# Nanobody substitutions against an archaeal YkgJ family protein

The starting design was a nanobody (VHH) modelled against a YkgJ family cysteine cluster protein from Archaea. All structures and outcomes were computed rather than measured, with each effect judged by comparing predicted interfaces.

Target sequence: MNAVARWQRMFRDRDDDWWTAGIQFTCLPDCGRCCDEPEGIVYLSEEDADRLAEHHQLTRAEWLARDARRVPDGSWVLESSRETSTCIYLDEAKRCTVYESKPAQCSAFPFWRENMVSDRSWGKTKRLCPGVDHPDAILVDADTIRLHLVADAHAERGFRESI

Starting design: QVQLQESGGGLVQPGGSLRLSCAASGFTFSRNDMYWVRQAPEKGLEWVSTISSGRDSTYYADSVKGRFTVSRDNAKNTLYLQMNSLKPEDAAQYYCAKLAEGISDQGRFYRGQGTQVTVSS

This is the structural model for those sequences.
Amino acid sequence: MNAVARWQRMFRDRDDDWWTAGIQFTCLPDCGRCCDEPEGIVYLSEEDADRLAEHHQLTRAEWLARDARRVPDGSWVLESSRETSTCIYLDEAKRCTVYESKPAQCSAFPFWRENMVSDRSWGKTKRLCPGVDHPDAILVDADTIRLHLVADAHAERGFRESI
Amino acid sequence: QVQLQESGGGLVQPGGSLRLSCAASGFTFSRNDMYWVRQAPEKGLEWVSTISSGRDSTYYADSVKGRFTVSRDNAKNTLYLQMNSLKPEDAAQYYCAKLAEGISDQGRFYRGQGTQVTVSS
């Protein structure tokens, strides 16, 4: 079953989802709280790898060797800092140094399956992300959220080719 | 500045075919995954199909798999949806879409005005 089919089964009926009225959200400037989670895992699509390699003026293979790692099933994920176990692209000011080229999973955050499965999981996400329910937030409607979940599911598929 | 314009909808009999087009501008089309979504009256938006940016990987909702084909022409900045064996339940407003990028646009997506597909016996 592909990641998109899994997404469709997880959200079986649009009327059953707790978030059908939408979620107030905005990404705050200079915020890197989602990158500051120790032992976080960000799966990379081939497109992510190519975009980040281009950003760093490296070939795909050179970039993967430098800034990515494999997890046990062979999928490529973004590397973590040895010192903090947080994202390697989190700078000292707690900002993402590759924001314009960030992986698709990072672009879909906070709208990930694991964050959206229940009110309780969302409660944890709200405590992490100051953009959720922020005074400057706008309504992200349920249709937009569903599209982000599709995008996250596609990115989570990842890729496994050797370098 | 992102602009998406759908076309090619119309009235078709069950079992018929239509080809939808989406003209894109205001962003680097070839670097963006593109989506087809649809909305029937009094229903939420339903994801239909995805085509990846540089790999042309395609994905389909179970309800359209085997009947619909998504494609793209990066030289023309155009996304397509070939719809065959149409059923009454396919009747909807069809939109092409892309996810928004940039700090102020995180968590949003762009779509066009849509094109209406009507299937009647």

Numbering is sequential along each chain and follows no antibody scheme. The binder's Tyr35, Leu45, Trp47, Thr50, Tyr59, Leu99 and Phe109 lay along the target's helical stretch from Asp143 to His154. CDR2 faced an acidic patch around target Glu47. In CDR3, Ile103 rested against target Pro29 and Tyr99, while Gln106 hydrogen-bonded to the target backbone at Cys106, Ser107 and Phe109.

Each trial was made from, and compared with, the best design so far, called the baseline. Substitutions were carried forward only where stated.

## 1. Positions 35 and 59

Tyr35 to Val in CDR1, with Tyr59 to Leu in CDR2, was strongly disfavored by the calculation. Tyr35 had covered target Leu147 and Val150, and Tyr59 had met target His154. The variant could not be placed reliably, so its contacts were unknown. One or both rings probably helped seat the binder on the helix.

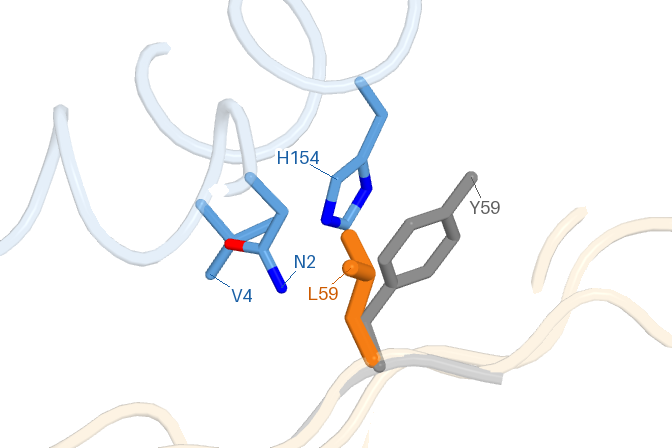
Tyr59 to Leu, overlaid on the earlier pose near target Asn2, Val4 and His154, with the old side chain gray, the new one orange and target residues blue. Throughout, dashed lines are the polar contacts of just the one model drawn; some don't hold up in repeat predictions, and the text doesn't count them.

## 2. Position 103

Ile103 to Arg was predicted to strengthen binding greatly. Arginine kept this CDR3 position against target Pro29 and Tyr99 and added a hydrogen bond to the backbone of target Cys31. Its long aliphatic stem apparently stood in for isoleucine while its polar tip reached farther. This variant became the baseline.

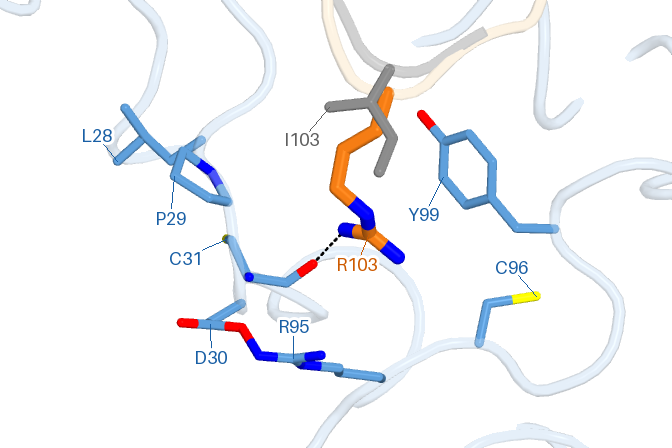
Ile103 to Arg, with target Pro29, Cys31 and Tyr99.

## 3. Position 97

Ala97 to Asp scored about level with the baseline. At the base of CDR3, alanine had only grazed target Leu147, whereas aspartate pressed against it. Binder Val37 and Trp47 also gained contact with that leucine as Tyr35 and Leu99 lost it, suggesting that packing was merely redistributed.

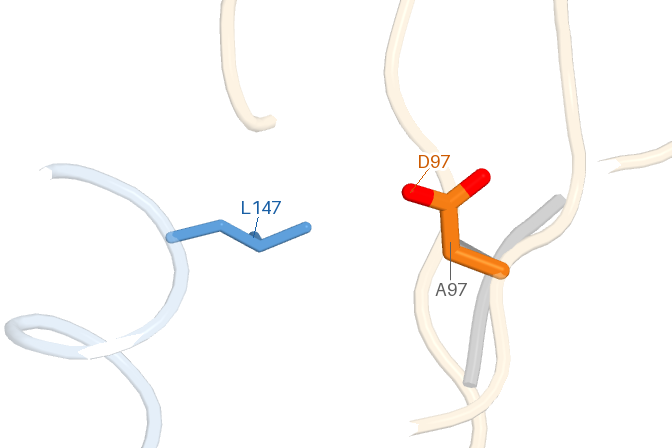
Ala97 to Asp, with target Leu147.

## 4. Position 99

With Leu99 to Tyr in CDR3, the modelled interface deteriorated sharply. Leucine had sat against target Leu147 and His148, while tyrosine met target Ser107, His148 and Ala151. The binder shifted, losing Tyr35's contact with target Leu147 and Ser52's hydrogen bond to target Glu47. The ring was probably too bulky for the original fit.

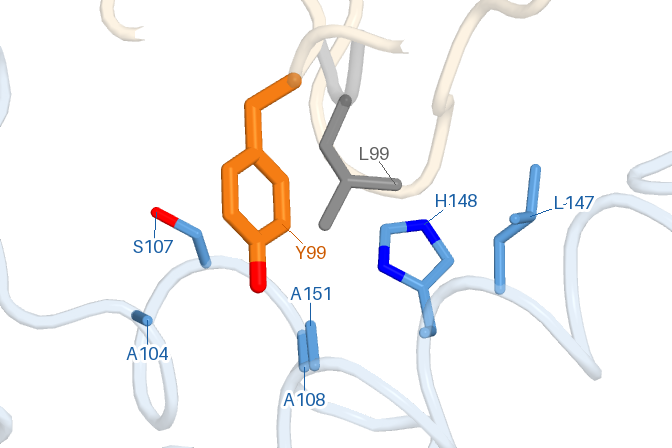
Leu99 to Tyr, with target Ser107, Leu147, His148 and Ala151.

## 5. Position 54

Gly54 to Arg left predicted binding essentially unchanged. The CDR2 glycine had made marginal contact with target Glu47, and arginine formed a salt bridge with target Glu54. The cost of ordering a long side chain may have offset that attraction.

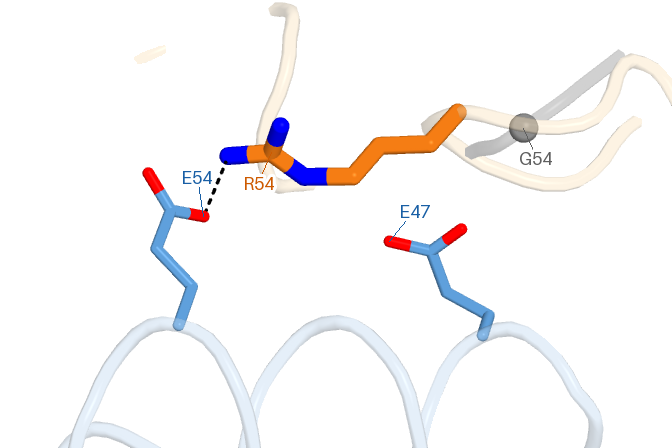
Gly54 to Arg, with target Glu47 and Glu54.

## 6. Position 108

Arg108 to Tyr scored below the baseline. The CDR3 arginine had leaned on target Ile138, but tyrosine gave this up and only brushed target Thr144 and His148. A flexible chain may have followed this surface more easily than a rigid ring.

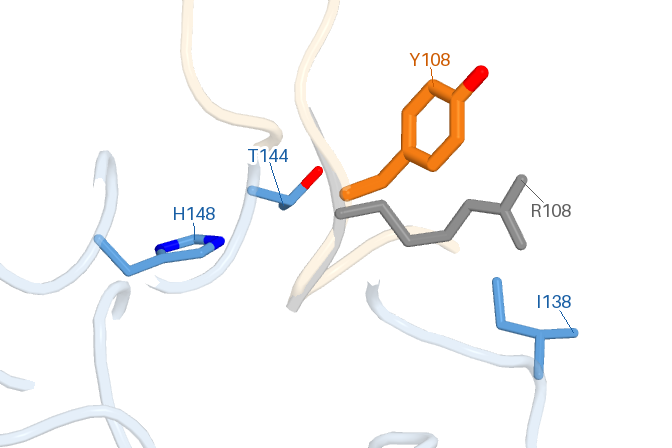
Arg108 to Tyr, with target Ile138, Thr144 and His148.

## 7. Positions 52 and 108

Combining Ser52 to Asp with Arg108 to Tyr was predicted to weaken binding greatly. Ser52 in CDR2 had hydrogen-bonded to target Glu47. Aspartate gained a hydrogen bond to target His154 and a salt bridge with target Arg157, but put a negative charge beside Glu47. Tyr108 this time retained the contact with target Ile138. The loss exceeded that from Tyr108 alone, suggesting an added penalty from Asp52, plausibly charge repulsion.

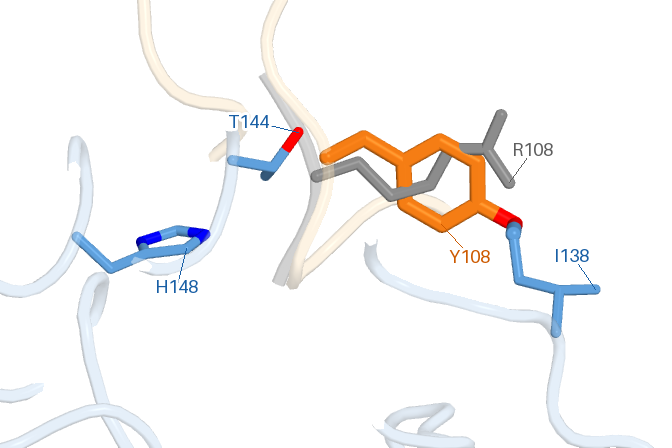
Arg108 to Tyr in the double variant, with target Ile138, Thr144 and His148.

## 8. Positions 53 and 57

The calculation disfavored Ser53 to Thr together with Ser57 to Glu. Both CDR2 serines had only skimmed target Glu47. Thr53 made fuller contact with it, and Glu57 formed a salt bridge with target Arg157. These gains did not explain the decline, although extra negative charge near the acidic patch may have contributed.

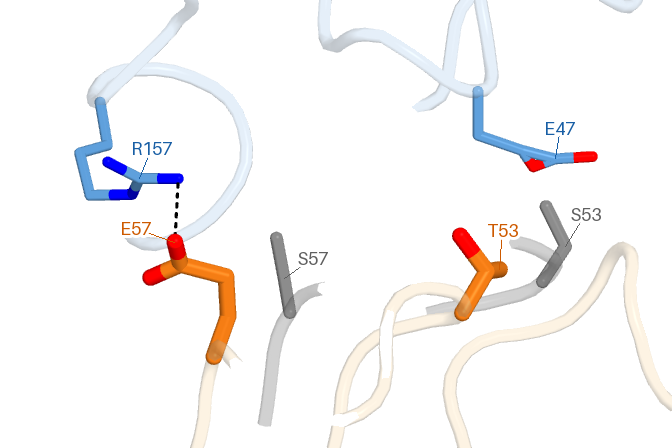
Ser53 to Thr and Ser57 to Glu, with target Glu47 and Arg157.

## 9. Positions 107 and 109

Gly107 to Lys with Phe109 to Trp, both in CDR3, scored far below the baseline. Where glycine had made only light contacts, lysine lay against target Phe25 and Cys27 and bonded to the target backbone at Cys106, Ser107 and Phe109. The binder's Phe109 had covered target Thr144 and Leu147, whereas tryptophan met Leu147, His148 and Ala151. The pose moved, and binder Tyr35 and Leu99 lost target Leu147. Added bulk at either position could have been responsible.

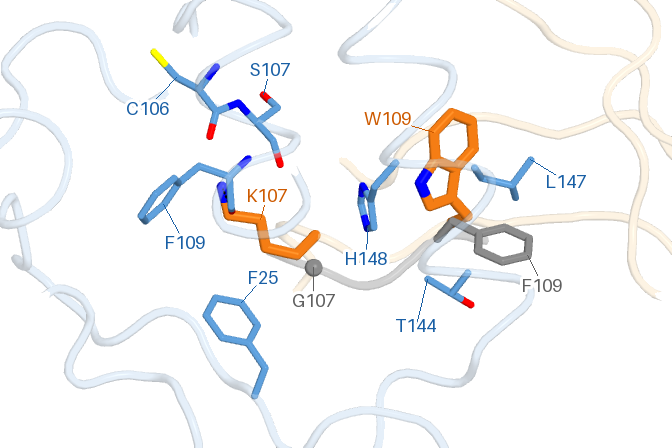
Gly107 to Lys and Phe109 to Trp, with target Phe25, Ser107, Leu147 and His148.

## 10. Positions 97 and 103

Ala97 to Met paired with Arg103 to Val made the modelled interface deteriorate markedly. Methionine made firmer contact with target Leu147 than alanine had, while binder Tyr35 and Leu99 lost theirs. Valine stayed against target Pro29 and Tyr99 and added Cys27, but lacked the hydrogen bond to target Cys31. Trial 2 made the loss of arginine a likely cause, though neither substitution was tested alone.

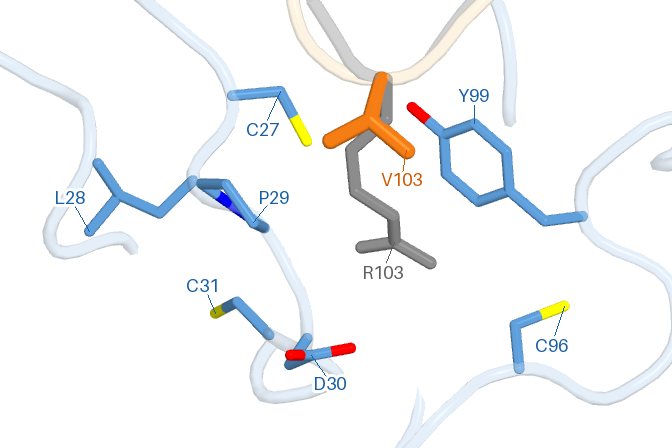
Arg103 to Val, with target Cys27, Pro29, Cys31 and Tyr99.

## 11. Position 52

Ser52 to Leu was neither favored nor disfavored by the calculation. Leucine remained against target Glu47 without serine's hydrogen bond. That bond was apparently dispensable, or the larger nonpolar surface made up for it.

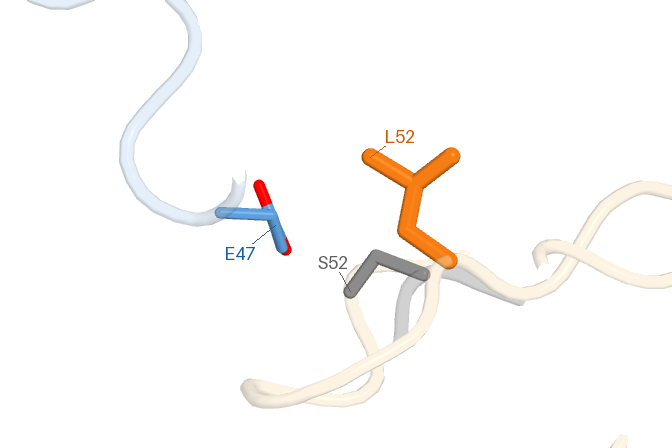
Ser52 to Leu, with target Glu47.

## 12. Positions 55 and 56

With Arg55 to Gly and Asp56 to Ser, the modelled interface improved. Neither original CDR2 residue held a consistent target contact in the baseline, although Arg55 had formed salt bridges in the starting model. Ser56 hydrogen-bonded to target Glu47 through its side chain and backbone, the backbone of binder Gly54 joined in, and Gly55 made slight contact. Greater flexibility, removal of an acid, or both may have let the loop settle around the glutamate. Both substitutions entered the baseline.

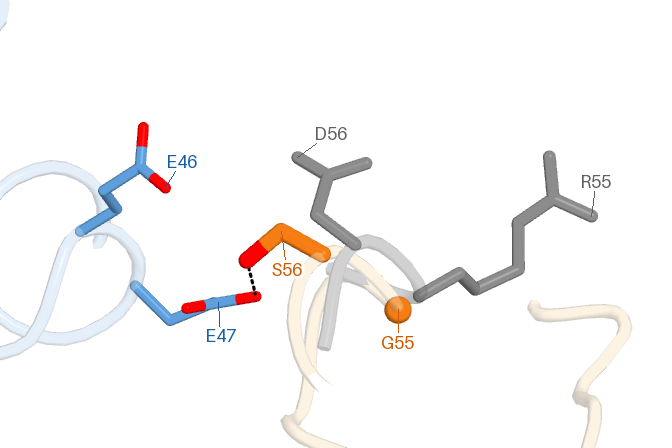
Arg55 to Gly and Asp56 to Ser, with target Glu46 and Glu47.

## 13. Positions 52 and 59

Ser52 to Tyr plus Tyr59 to Glu was heavily disfavored by the calculation. Tyr52 touched target Glu47 and His154 but lacked serine's hydrogen bond. Tyr59 had lain across target His154 and Arg157, whereas glutamate met target Val4 and formed a salt bridge with Arg157. Binder Trp47 and Thr50 also lost target His154. As in trial 1, removing the ring at 59 may have hurt, but its effect was not isolated.

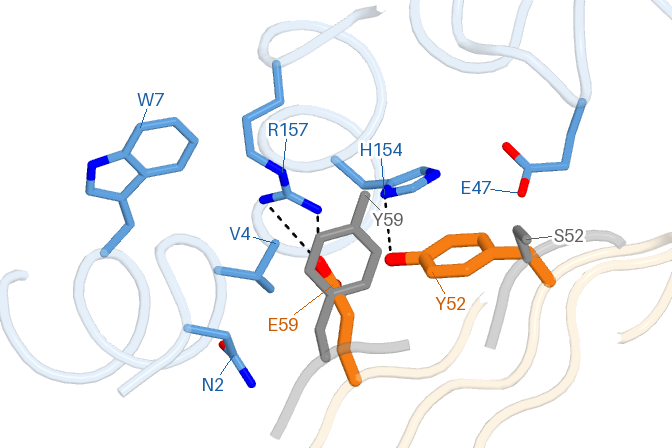
Ser52 to Tyr and Tyr59 to Glu, with target Val4, Glu47, His154 and Arg157.

## 14. Position 107

Gly107 to Val made no appreciable difference to predicted binding. Valine replaced glycine's glancing contacts with packing against target Phe25, Ile138 and Val140, and binder Asp105 gained a salt bridge with target Lys102. Losses elsewhere, including the backbone hydrogen bond from Ser56 to target Glu47, may have cancelled these gains.

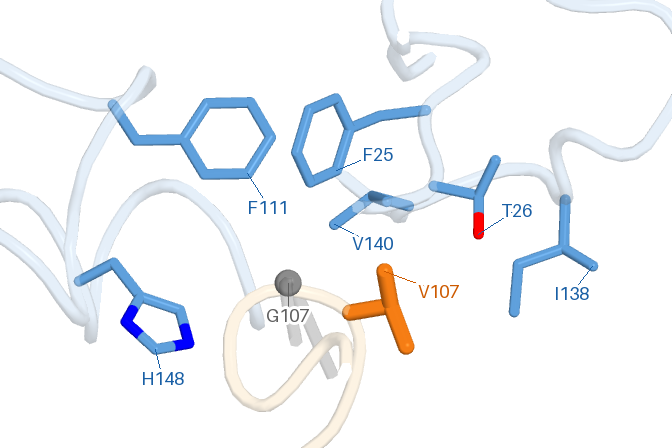
Gly107 to Val, with target Phe25, Ile138 and Val140.

## 15. Positions 100 and 109

Ala100 to Gly together with Phe109 to Met scored above the baseline. Position 100 had no stable target contact before or after, and methionine covered target Thr144 and Leu147 as phenylalanine had. Elsewhere in CDR3, Arg103 gained a salt bridge with target Glu100, and Gln106 hydrogen-bonded to target Lys102 as binder Glu101 lost its backbone bond there. The benefit may have come from a loop adjustment, attributable to neither substitution alone. Both were kept.

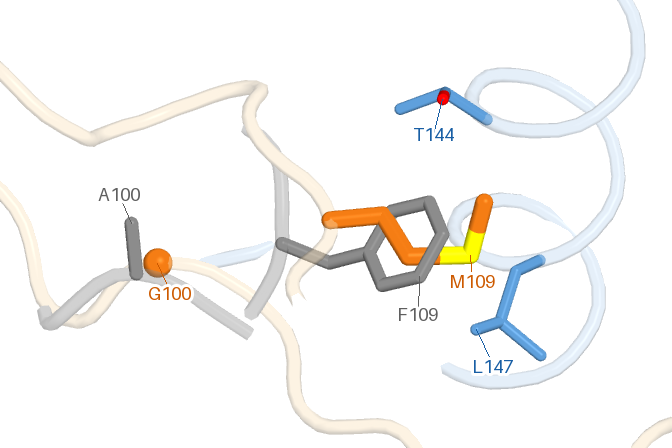
Ala100 to Gly and Phe109 to Met, with target Thr144 and Leu147.

## The resulting design

The best design carried Ile103 to Arg, Arg55 to Gly, Asp56 to Ser, Ala100 to Gly and Phe109 to Met. It scored far above the start, and its interface was predicted with confidence.

Final sequence: QVQLQESGGGLVQPGGSLRLSCAASGFTFSRNDMYWVRQAPEKGLEWVSTISSGGSSTYYADSVKGRFTVSRDNAKNTLYLQMNSLKPEDAAQYYCAKLGEGRSDQGRMYRGQGTQVTVSS

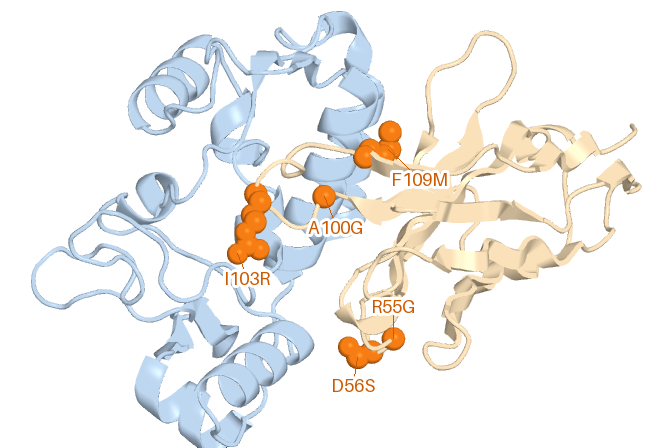
The whole final complex, with the target pale blue, the binder pale orange and side chains that differ from the start as orange spheres.

## What the predictions favored

The clearest preference was for arginine at binder position 103, long enough to lie against target Tyr99 and reach polar partners nearby. Binder Gln106 bonded to the target backbone but was never varied, and arginine was preferred to tyrosine at 108, beside target Ile138.

Along the target helix bearing Leu147 and His154, the favored binder kept aromatic Tyr35, Trp47 and Tyr59 and used medium-sized nonpolar residues, Leu99 and Met109, the latter alongside Gly100. Around target Glu47, the predictions favored a CDR2 with small, uncharged residues offering hydrogen bonds, as in Gly54, Gly55 and Ser56.

The calculations argued against tyrosine at binder position 99, and against combinations that added acids to CDR2, removed the helix-facing tyrosines or enlarged 107 and 109 together. A new salt bridge or extra packing did not by itself ensure a better modelled interface.